# Fitting a three-helix minibinder to a mixed greasy and charged face of a cryptochrome/photolyase family protein

The site considered here poses two chemical problems at once. Aromatic and aliphatic side chains offer surface that a binder can bury, but acidic and basic groups are scattered among them, and each must be paired, avoided or left in water. The target is a cryptochrome/photolyase family protein from an unclassified *Exiguobacterium*, and the sequence shown may be only one domain of it. Structures and outcomes alike are computed, not measured at the bench.

Target sequence: MRSFWIFGNQLSHELELFNHIEEDDVIVMIEATSRSTWRPYHKQKLVLIFSAMRHFAEELREKGYTVDYHEADSFQDAWDDHFKRYEPEATHYTAVTDVAMEKKLRQFGKKYKLVEHSDVPLFYQIRREYSHF

Starting binder, 77 residues: MSEEELELLKKEVKNIKEEFNKIEESGEGNEEFYEYIAEDAAILYYYFVKREKNPEIKKELIKLFLKVFELLEKKLQ

Backbone model:
Amino acid sequence: MRSFWIFGNQLSHELELFNHIEEDDVIVMIEATSRSTWRPYHKQKLVLIFSAMRHFAEELREKGYTVDYHEADSFQDAWDDHFKRYEPEATHYTAVTDVAMEKKLRQFGKKYKLVEHSDVPLFYQIRREYSHF
Amino acid sequence: MSEEELELLKKEVKNIKEEFNKIEESGEGNEEFYEYIAEDAAILYYYFVKREKNPEIKKELIKLFLKVFELLEKKLQ
């Protein structure tokens, strides 16, 4: 079985990644709370963001996907728990533009088999949608 | 979306812009902080804006988010 990691900035049912997911595969989503305390407005924003992530996970479950959803202090903690539970043969994800996340994925790729997928960058999508108005 | 969700979303986009400005004014910003702000904006855009069916509301929100992402793109290039 394989894991499919959907990041919080990828909450779209239109991801190409979904075309690869089979019935016995597991979607993993991670709420990493360690980033949440820097400014006074973070708590209200985080409630909205976490609600969006949890609602998306529920929509996936309603479609019949298996979702392993973590609320963890860090990505590393959640990922270690996921691997202990599922022992996936490979982990699939959609390419990110975020330098910090790209670095973390490179470190994970030294230990775990990762498979990167391409998709349209967010900023390009936003500009295209605006041009239709 | 409901009127309540729309008001919360508009408030949070305003808060994101304020966070951006505070980081700019403090001089404490680094790539990681700008990436966190960009991730938060992307989450809200994907879940709320892309799913919006009312074209007038959607156009307003896309315009609002486009301004935010243009600022962040300059910092994260």

On the target, Leu48, Ala52 and Phe56 lie along one helix, with Lys45 and Glu59 on the same helix. Leu122, Phe123, Ile126, Tyr130 and Phe133 form a second apolar stretch, interrupted by Arg127 and Glu129. Asp98 adds negative charge nearby. The binder is a bundle of three helices, and every substitution below is in the binder. Each trial starts from the incumbent, the best design so far.

## Trial 1: glutamate 18 to proline, tyrosine 47 to phenylalanine

Glutamate 18, on helix 1, has no steady target contact. Tyrosine 47, on helix 2, packs against target Ala52 and His55 and hydrogen-bonds to His55. With both substitutions the predicted affinity is essentially unchanged, and the incumbent stays. The pose shifts: phenylalanine 47 now lies against target Leu11, Ala52 and Phe56, while glutamate 19 loses its salt bridge with target Lys45. The added apolar contact may offset the lost hydrogen bond.

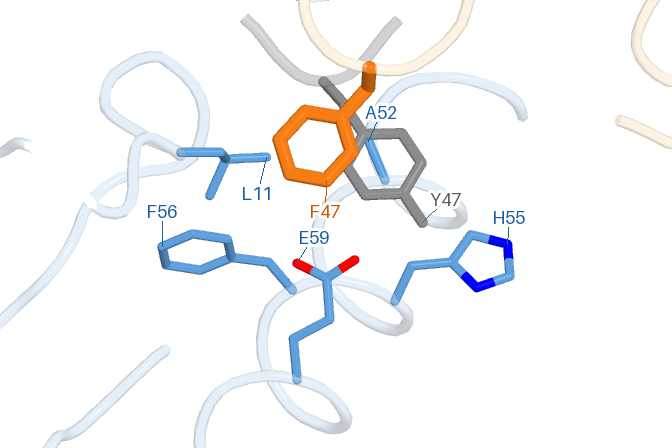
Tyrosine 47 to phenylalanine near target Leu11, Ala52, His55, Phe56 and Glu59, with the old side chain gray, the new one orange and the target's residues blue. Throughout, dashed lines are the polar contacts of just the one model drawn; the description keeps to bonds found in a majority of the models.

## Trial 2: asparagine 15 to glutamine, leucine 44 to tryptophan

Asparagine 15, on helix 1, makes no steady contact, whereas leucine 44, on helix 2, packs against target Leu48. The pair is predicted to bind more weakly, and the incumbent stays. The model finds no reliable placement for this variant, so its contacts cannot be read. Tryptophan is much bulkier than leucine and may not fit beside Leu48, though the trial does not separate the two substitutions.

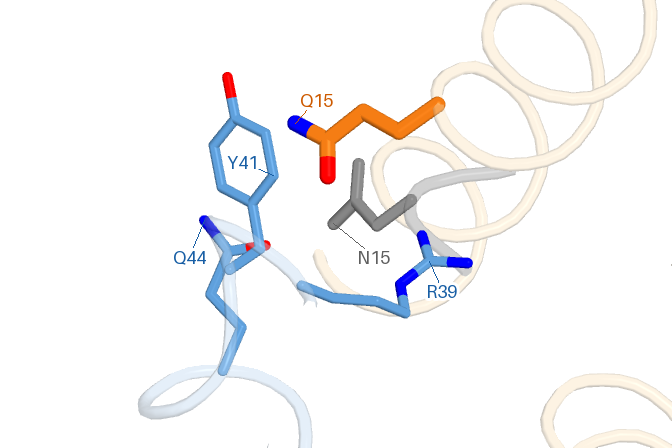
Asparagine 15 to glutamine, with target Arg39, Tyr41 and Gln44.

## Trial 3: glutamate 5 to leucine, glutamate 35 to glutamine, tyrosine 36 to serine, isoleucine 43 to threonine

Glutamate 5, on helix 1, is free of steady contacts. The other three sit on helix 2. Glutamate 35 lies close to target Asp98, a like charge, but also hydrogen-bonds to the backbone of Val99 and Ala100; tyrosine 36 packs on target Arg35; isoleucine 43 packs on Gly8, Asn9 and Ile49. The modelled interface improves, and this design becomes the incumbent. Glutamine 35 now rests on target Thr97, threonine 43 keeps only Asn9, leucine 5 makes slight contact with Leu48, and serine 36 touches nothing steadily. Relief of the repulsion near Asp98 is a plausible contributor, but the four changes are not separated.

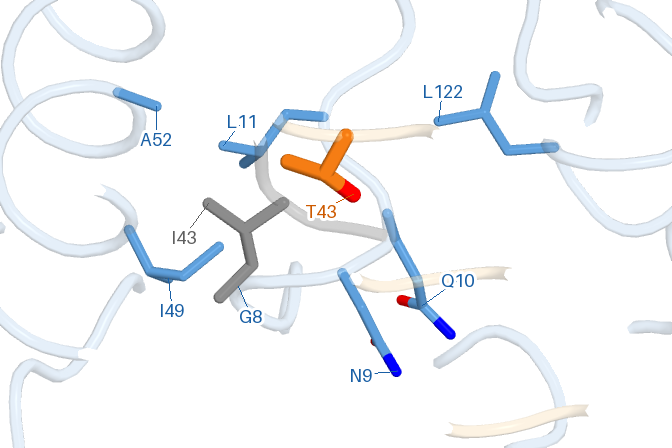
Isoleucine 43 to threonine, among target Gly8, Asn9, Gln10, Leu11, Ile49, Ala52 and Leu122.

## Trial 4: glutamate 12 to glutamine, alanine 38 to lysine, isoleucine 62 to threonine

Glutamate 12, on helix 1, packs on target Lys45 and Leu48 and hydrogen-bonds to the backbone of Lys45. Alanine 38, on helix 2, packs on target Phe123. Isoleucine 62, on helix 3, has no steady contact. The modelled interface deteriorates sharply, and the incumbent stays. No dependable pose emerges, so the loss cannot be traced to particular contacts. Lysine's bulk in place of the small alanine facing Phe123 is one possible cause.

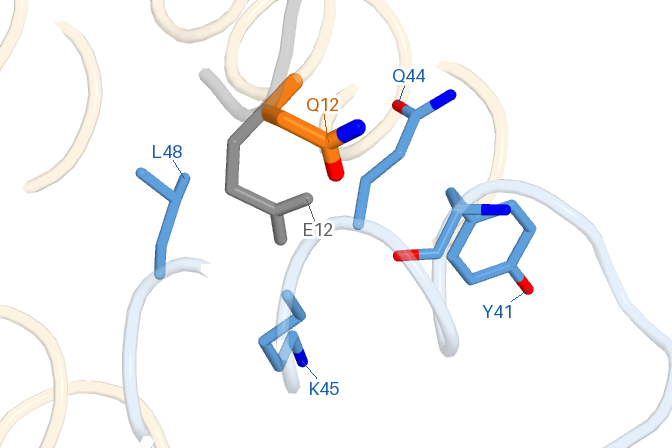
Glutamate 12 to glutamine, laid onto the earlier design's pose, with target Tyr41, Gln44, Lys45 and Leu48.

## Trial 5: leucine 66 to valine, phenylalanine 69 to tyrosine, glutamate 70 to aspartate

All three positions are on helix 3. Leucine 66 packs on target Tyr130 and Phe133, phenylalanine 69 on Phe123 and Ile126, and glutamate 70 grazes Tyr130. Together the substitutions are expected to reduce affinity, and the incumbent is retained. Valine 66 no longer reaches Phe133 and tyrosine 69 no longer packs on Ile126, while aspartate 70 gains a salt bridge with target Arg127. The lost apolar packing probably costs more than the new charge pair returns.

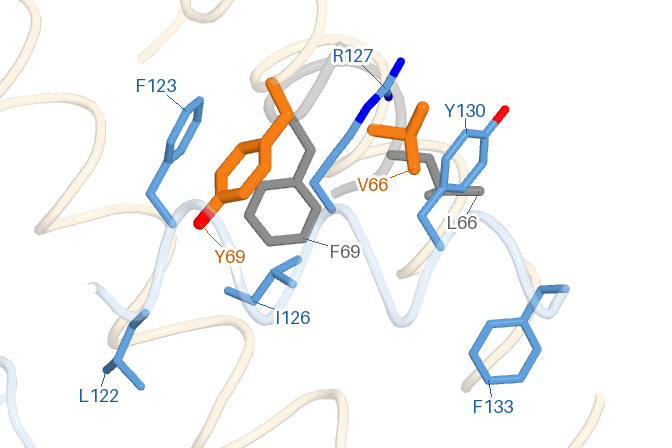
Phenylalanine 69 to tyrosine and leucine 66 to valine, with target Leu122, Phe123, Ile126, Arg127, Tyr130 and Phe133.

## Trial 6: leucine 9 to glutamine, serine 36 to lysine, tyrosine 45 to phenylalanine

Leucine 9, on helix 1, packs on target Leu48. On helix 2, serine 36 is without steady contact and tyrosine 45 packs on target Ile126. This combination is predicted to bind far more weakly, and the incumbent stays. With no trustworthy pose, the new contacts are unknown. Glutamine is polar where leucine met an apolar partner, which may contribute.

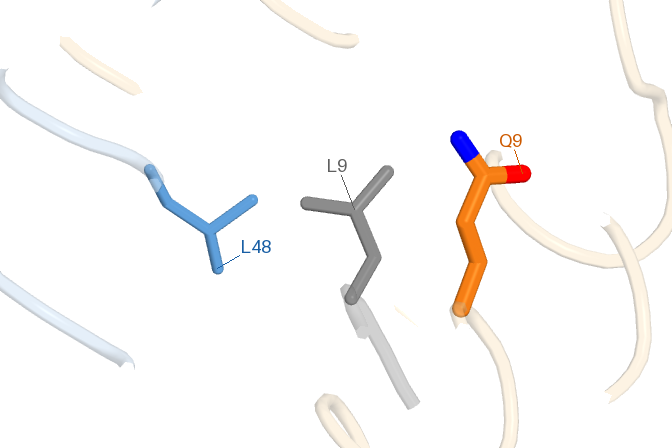
Leucine 9 to glutamine, laid onto the earlier design's pose, with target Leu48.

## Trial 7: leucine 9 to glutamine, glutamate 19 to leucine, alanine 38 to glutamate

Leucine 9 and alanine 38 again start in contact with target Leu48 and Phe123, respectively. Glutamate 19, on helix 1, forms a salt bridge with target Lys45. A large predicted loss of affinity follows, and the incumbent is kept. The model again fails to settle on a binding arrangement. Leucine 19 cannot pair with the charge of Lys45, but its share of the loss is not isolated.

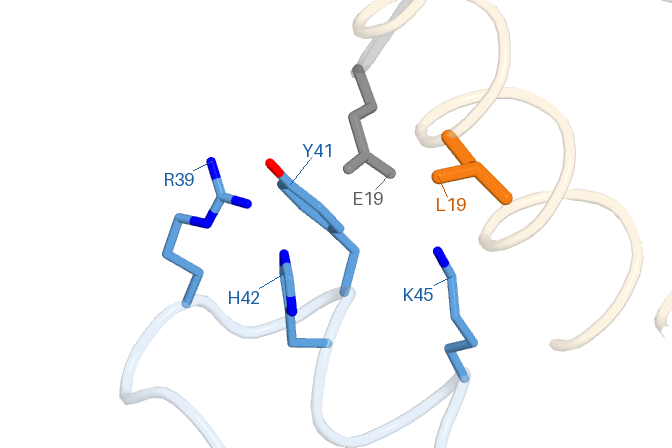
Glutamate 19 to leucine, laid onto the earlier design's pose, with target Arg39, Tyr41, His42 and Lys45.

## Trial 8: glutamate 32 to isoleucine, glutamate 39 to histidine, isoleucine 62 to threonine

On helix 2, glutamate 32 packs on target Val99 and glutamate 39 hydrogen-bonds to Asn9 and Thr97. Isoleucine 62, on helix 3, still lacks a steady contact. Predicted binding is level with the incumbent, which stays. In a shifted pose, isoleucine 32 touches nothing steadily, histidine 39 packs on target Gly8, Asn9 and Arg35, and threonine 62 packs on Tyr130. Leucine 9 loses Leu48, while threonine 43 gains a hydrogen bond to the backbone of Gly8. Gains and losses appear to balance.

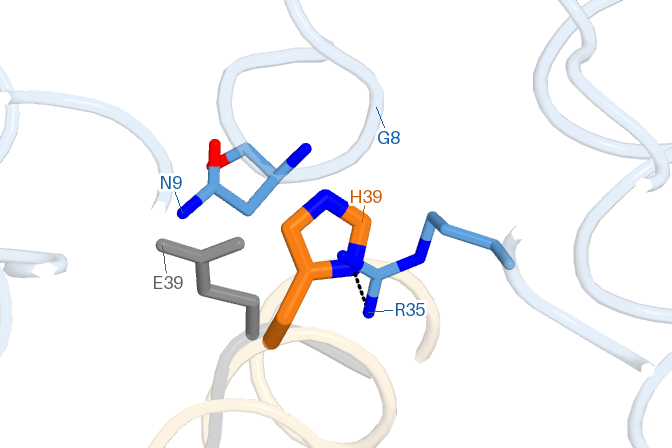
Glutamate 39 to histidine, with the old binder laid onto the new pose, near target Gly8, Asn9 and Arg35.

## Trial 9: isoleucine 62 to threonine, glutamate 73 to aspartate, lysine 75 to glutamate

These positions all lie on helix 3. Glutamate 73 packs on target Arg127 and forms a salt bridge with it; isoleucine 62 and lysine 75 have no steady contacts. The substitutions are expected to enhance affinity, and the design becomes the incumbent. Aspartate 73 preserves the salt bridge, and the other two new residues remain without steady contacts. Elsewhere, glutamine 35 gains a hydrogen bond to target Tyr124 and tyrosine 47 one to the backbone of Phe56. Contacts at the changed positions do not explain the gain.

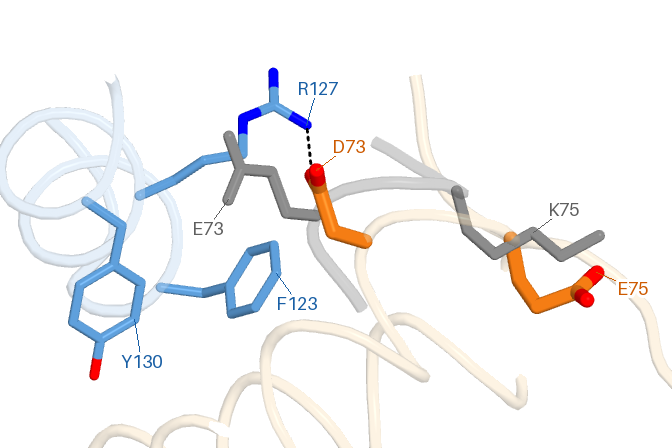
Glutamate 73 to aspartate and lysine 75 to glutamate, with target Phe123, Arg127 and Tyr130.

## Trial 10: leucine 9 to isoleucine, alanine 38 to leucine, arginine 51 to tyrosine

Leucine 9 now has only a light contact with target Leu48, and alanine 38 packs on Phe123. Arginine 51, in the loop after helix 2, forms a salt bridge with target Glu59. The modelled interface deteriorates severely, leaving the incumbent in place, and no pose is reliable enough to interpret. Lysine, glutamate and leucine at position 38 have each appeared in a design with a large predicted loss; their shared feature is greater size than alanine, so crowding is a reasonable suspicion.

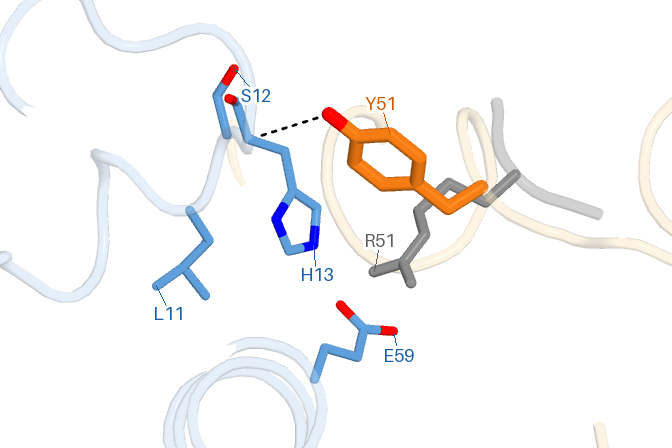
Arginine 51 to tyrosine, with target Leu11, Ser12, His13 and Glu59.

## Trial 11: alanine 42 to valine, tyrosine 46 to arginine, phenylalanine 69 to valine, glutamine 77 to glutamate

On helix 2, alanine 42 packs on target Leu122 and Phe123, while tyrosine 46 packs on Ser12 and Leu122 and hydrogen-bonds to Ser12. Phenylalanine 69, on helix 3, packs on Phe123 and Ile126. Glutamine 77, at the chain's end, hydrogen-bonds to Arg127 through its own backbone. The set is predicted to bind much more weakly, and the incumbent remains. Its contacts are unresolved. Arginine 46 would bring a charge to a position that packs on Leu122, a likely but unisolated penalty.

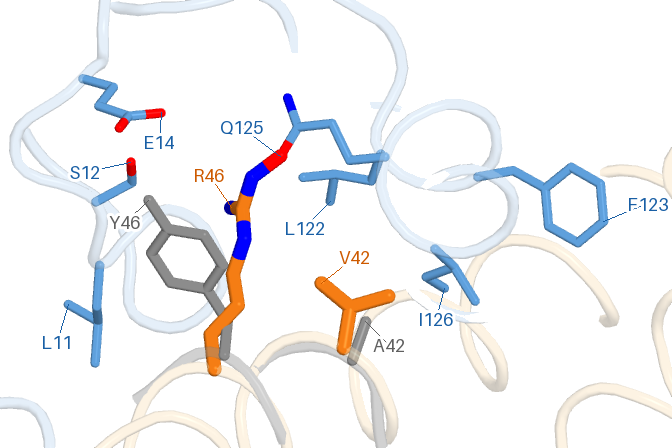
Tyrosine 46 to arginine and alanine 42 to valine, with target Leu11, Ser12, Glu14, Leu122, Phe123, Gln125 and Ile126.

## Trial 12: leucine 8 to histidine, glutamate 19 to aspartate, tyrosine 45 to glutamate, aspartate 73 to threonine

Leucine 8, on helix 1, lightly touches target Gln44 and Leu48, and glutamate 19 packs on Tyr41. Tyrosine 45 packs on Ile126, and aspartate 73 holds its salt bridge with Arg127. Affinity is expected to fall steeply, so the incumbent stands. The model offers no firm pose. Threonine 73 has no charge with which to pair Arg127, which may be part of the cost.

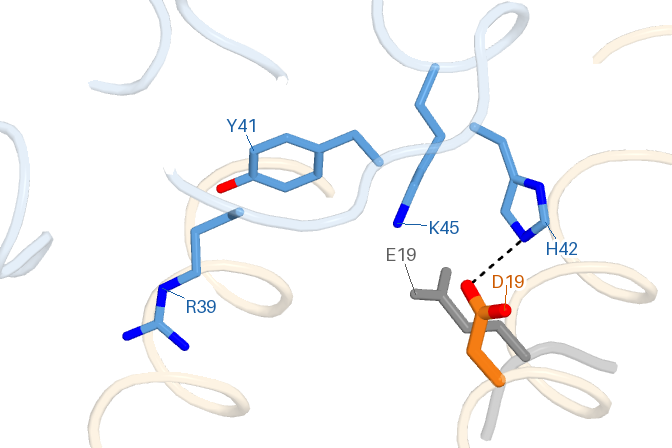
Glutamate 19 to aspartate, with target Arg39, Tyr41, His42 and Lys45.

## Trial 13: glutamate 12 to lysine, asparagine 15 to arginine, alanine 42 to glutamine

Glutamate 12 packs on target Lys45 and Leu48. Asparagine 15 packs on Tyr41 and hydrogen-bonds to Gln44, and alanine 42 packs on Leu122 and Phe123. The predicted interface worsens greatly, and the incumbent is unchanged. Again the placement is too uncertain to yield contacts. Lysine 12 would set a like charge against Lys45, a plausible source of some of the loss.

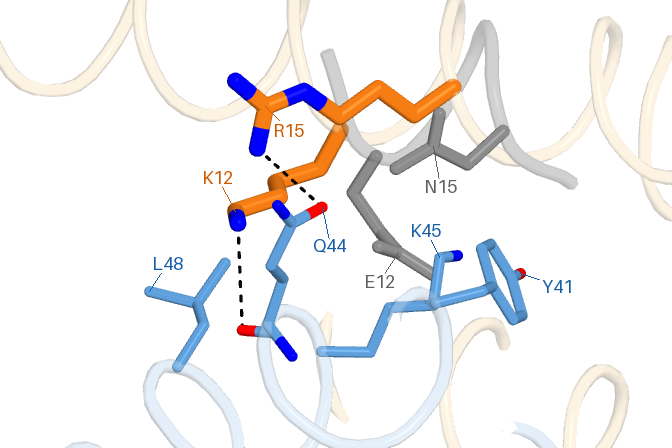
Glutamate 12 to lysine and asparagine 15 to arginine, with target Tyr41, Gln44, Lys45 and Leu48.

## Trial 14: isoleucine 16 to phenylalanine, tyrosine 46 to isoleucine

Isoleucine 16, on helix 1, has no steady contact. Tyrosine 46 packs on target Ser12 and Leu122 and hydrogen-bonds to Ser12. The pair is predicted to bind more tightly and becomes the incumbent. Phenylalanine 16 packs on target Lys45; isoleucine 46 gives up Ser12 but packs on both Leu122 and Ile126. An aliphatic side chain plausibly suits those two apolar neighbors, although the contribution of position 16 is not separated.

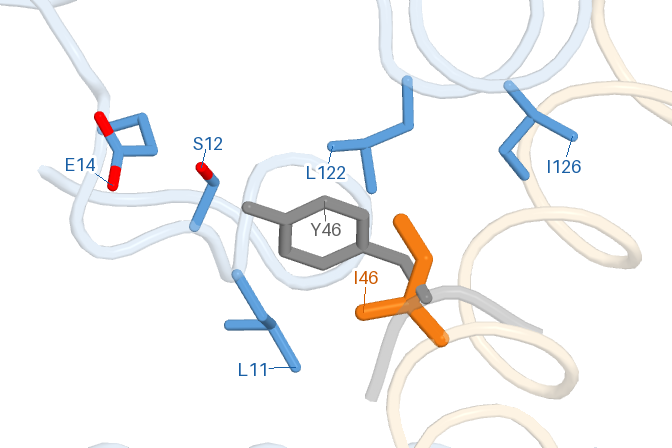
Tyrosine 46 to isoleucine, with target Leu11, Ser12, Glu14, Leu122 and Ile126.

## Trial 15: glutamate 12 to glutamine, threonine 43 to methionine

Glutamate 12 packs on target Lys45, and threonine 43 only skims Gly8, Asn9, Leu11 and Leu122. The modelled interface improves, and the new design is carried forward. Glutamine 12 packs on Lys45 and Leu48 and hydrogen-bonds to the backbone of Lys45. Methionine 43 packs on Asn9, Leu11, Ile49 and Leu122, and leucines 8 and 9 pack on Leu48, although glutamate 19 loses salt bridges with Arg39 and Lys45. Methionine's longer apolar chain probably helps fill this region.

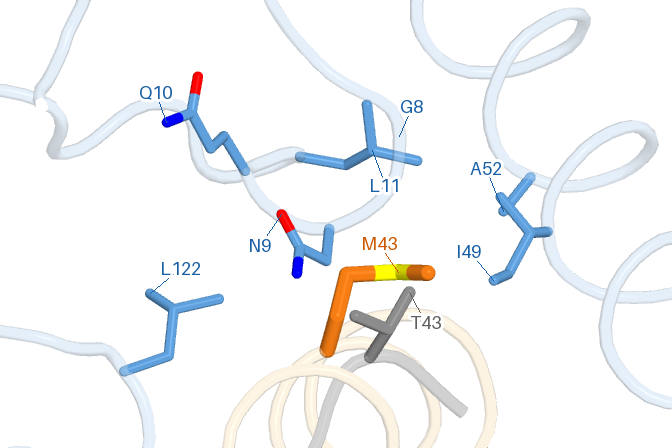
Threonine 43 to methionine, with target Gly8, Asn9, Gln10, Leu11, Ile49, Ala52 and Leu122.

## Trial 16: lysine 11 to glutamine, phenylalanine 48 to tyrosine, lysine 53 to glutamate

Lysine 11, on helix 1, packs on target Gln44. Phenylalanine 48, on helix 2, packs on Ala52, and lysine 53, in the following loop, has no steady contact. The combination is expected to enhance affinity and becomes the incumbent. Tyrosine 48 packs on target Leu48 and Ala52 and hydrogen-bonds to the backbone of both. Glutamine 11 keeps a faint contact with Gln44, glutamate 53 makes none, and glutamate 18 gains packing and a hydrogen bond with Tyr41. Tyrosine's hydroxyl, absent from phenylalanine, may account for part of the gain.

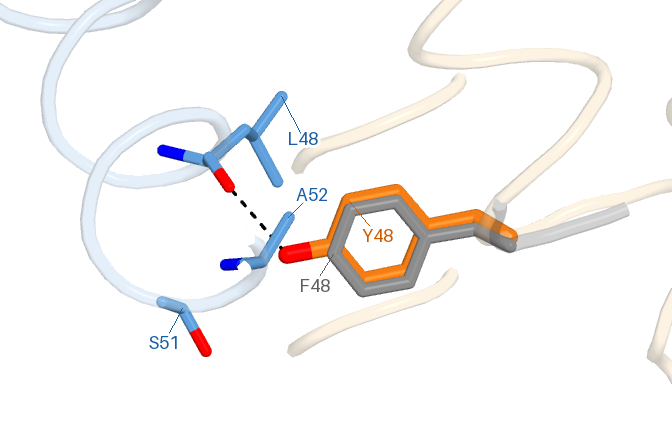
Phenylalanine 48 to tyrosine, with target Leu48, Ser51 and Ala52.

## The final design

The design from trial 16 is the overall best, and its predicted binding is far stronger than that of the starting binder.

Final sequence: MSEELLELLKQQVKNFKEEFNKIEESGEGNEEFYQSIAEDAAMLYIYYVKREENPEIKKELTKLFLKVFELLDKELQ

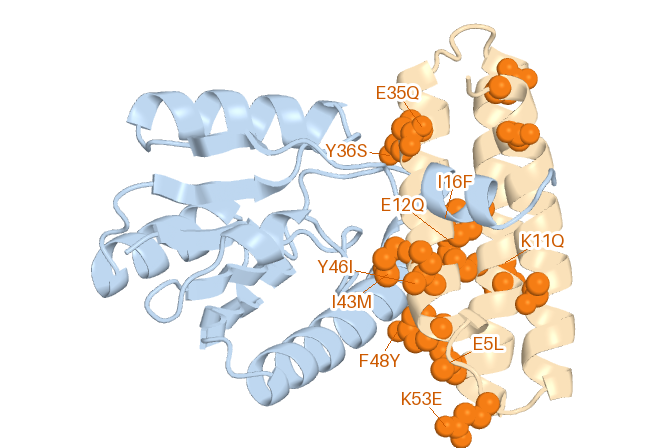
The whole final complex, with the target pale blue, the binder pale orange and the side chains that differ from the start shown as orange spheres.

## What this target wants from a binder

The predictions favor apolar side chains over the target's two greasy stretches. Leucines 8, 9 and 44 pack on Leu48, and tyrosine 48 adds hydrogen bonds to the backbone there. Methionine 43 and isoleucine 46 cover Leu122 and its neighbors, while leucine 66 and phenylalanine 69 pack among Phe123, Ile126, Tyr130 and Phe133. Trimming or adding polarity to those last two coincides with predicted losses, always in company with other changes.

Alanines 38 and 42 appear to need to stay small: every larger replacement tried sits in a design with a large predicted loss, though never alone. Position 47 accepts tyrosine or phenylalanine about equally, in the one comparison made.

Charge is best matched locally. The predictions favor an acid at 73 for Arg127, a base at 51 for Glu59, and a neutral glutamine at 35 near Asp98. Glutamine also serves at 12, where lysine would face Lys45; its presence in the failed trial 4 therefore need not have caused that loss. Glutamate 19 is best kept, since both replacements accompany large predicted losses, but its pairing with Lys45 seems dispensable: trial 15 improves without it.

What to avoid, then, is bulk at the alanines, polar groups over Leu48, and unpaired or like charges beside the target's own. Because most substitutions are tested in groups, these remain predicted preferences rather than settled rules.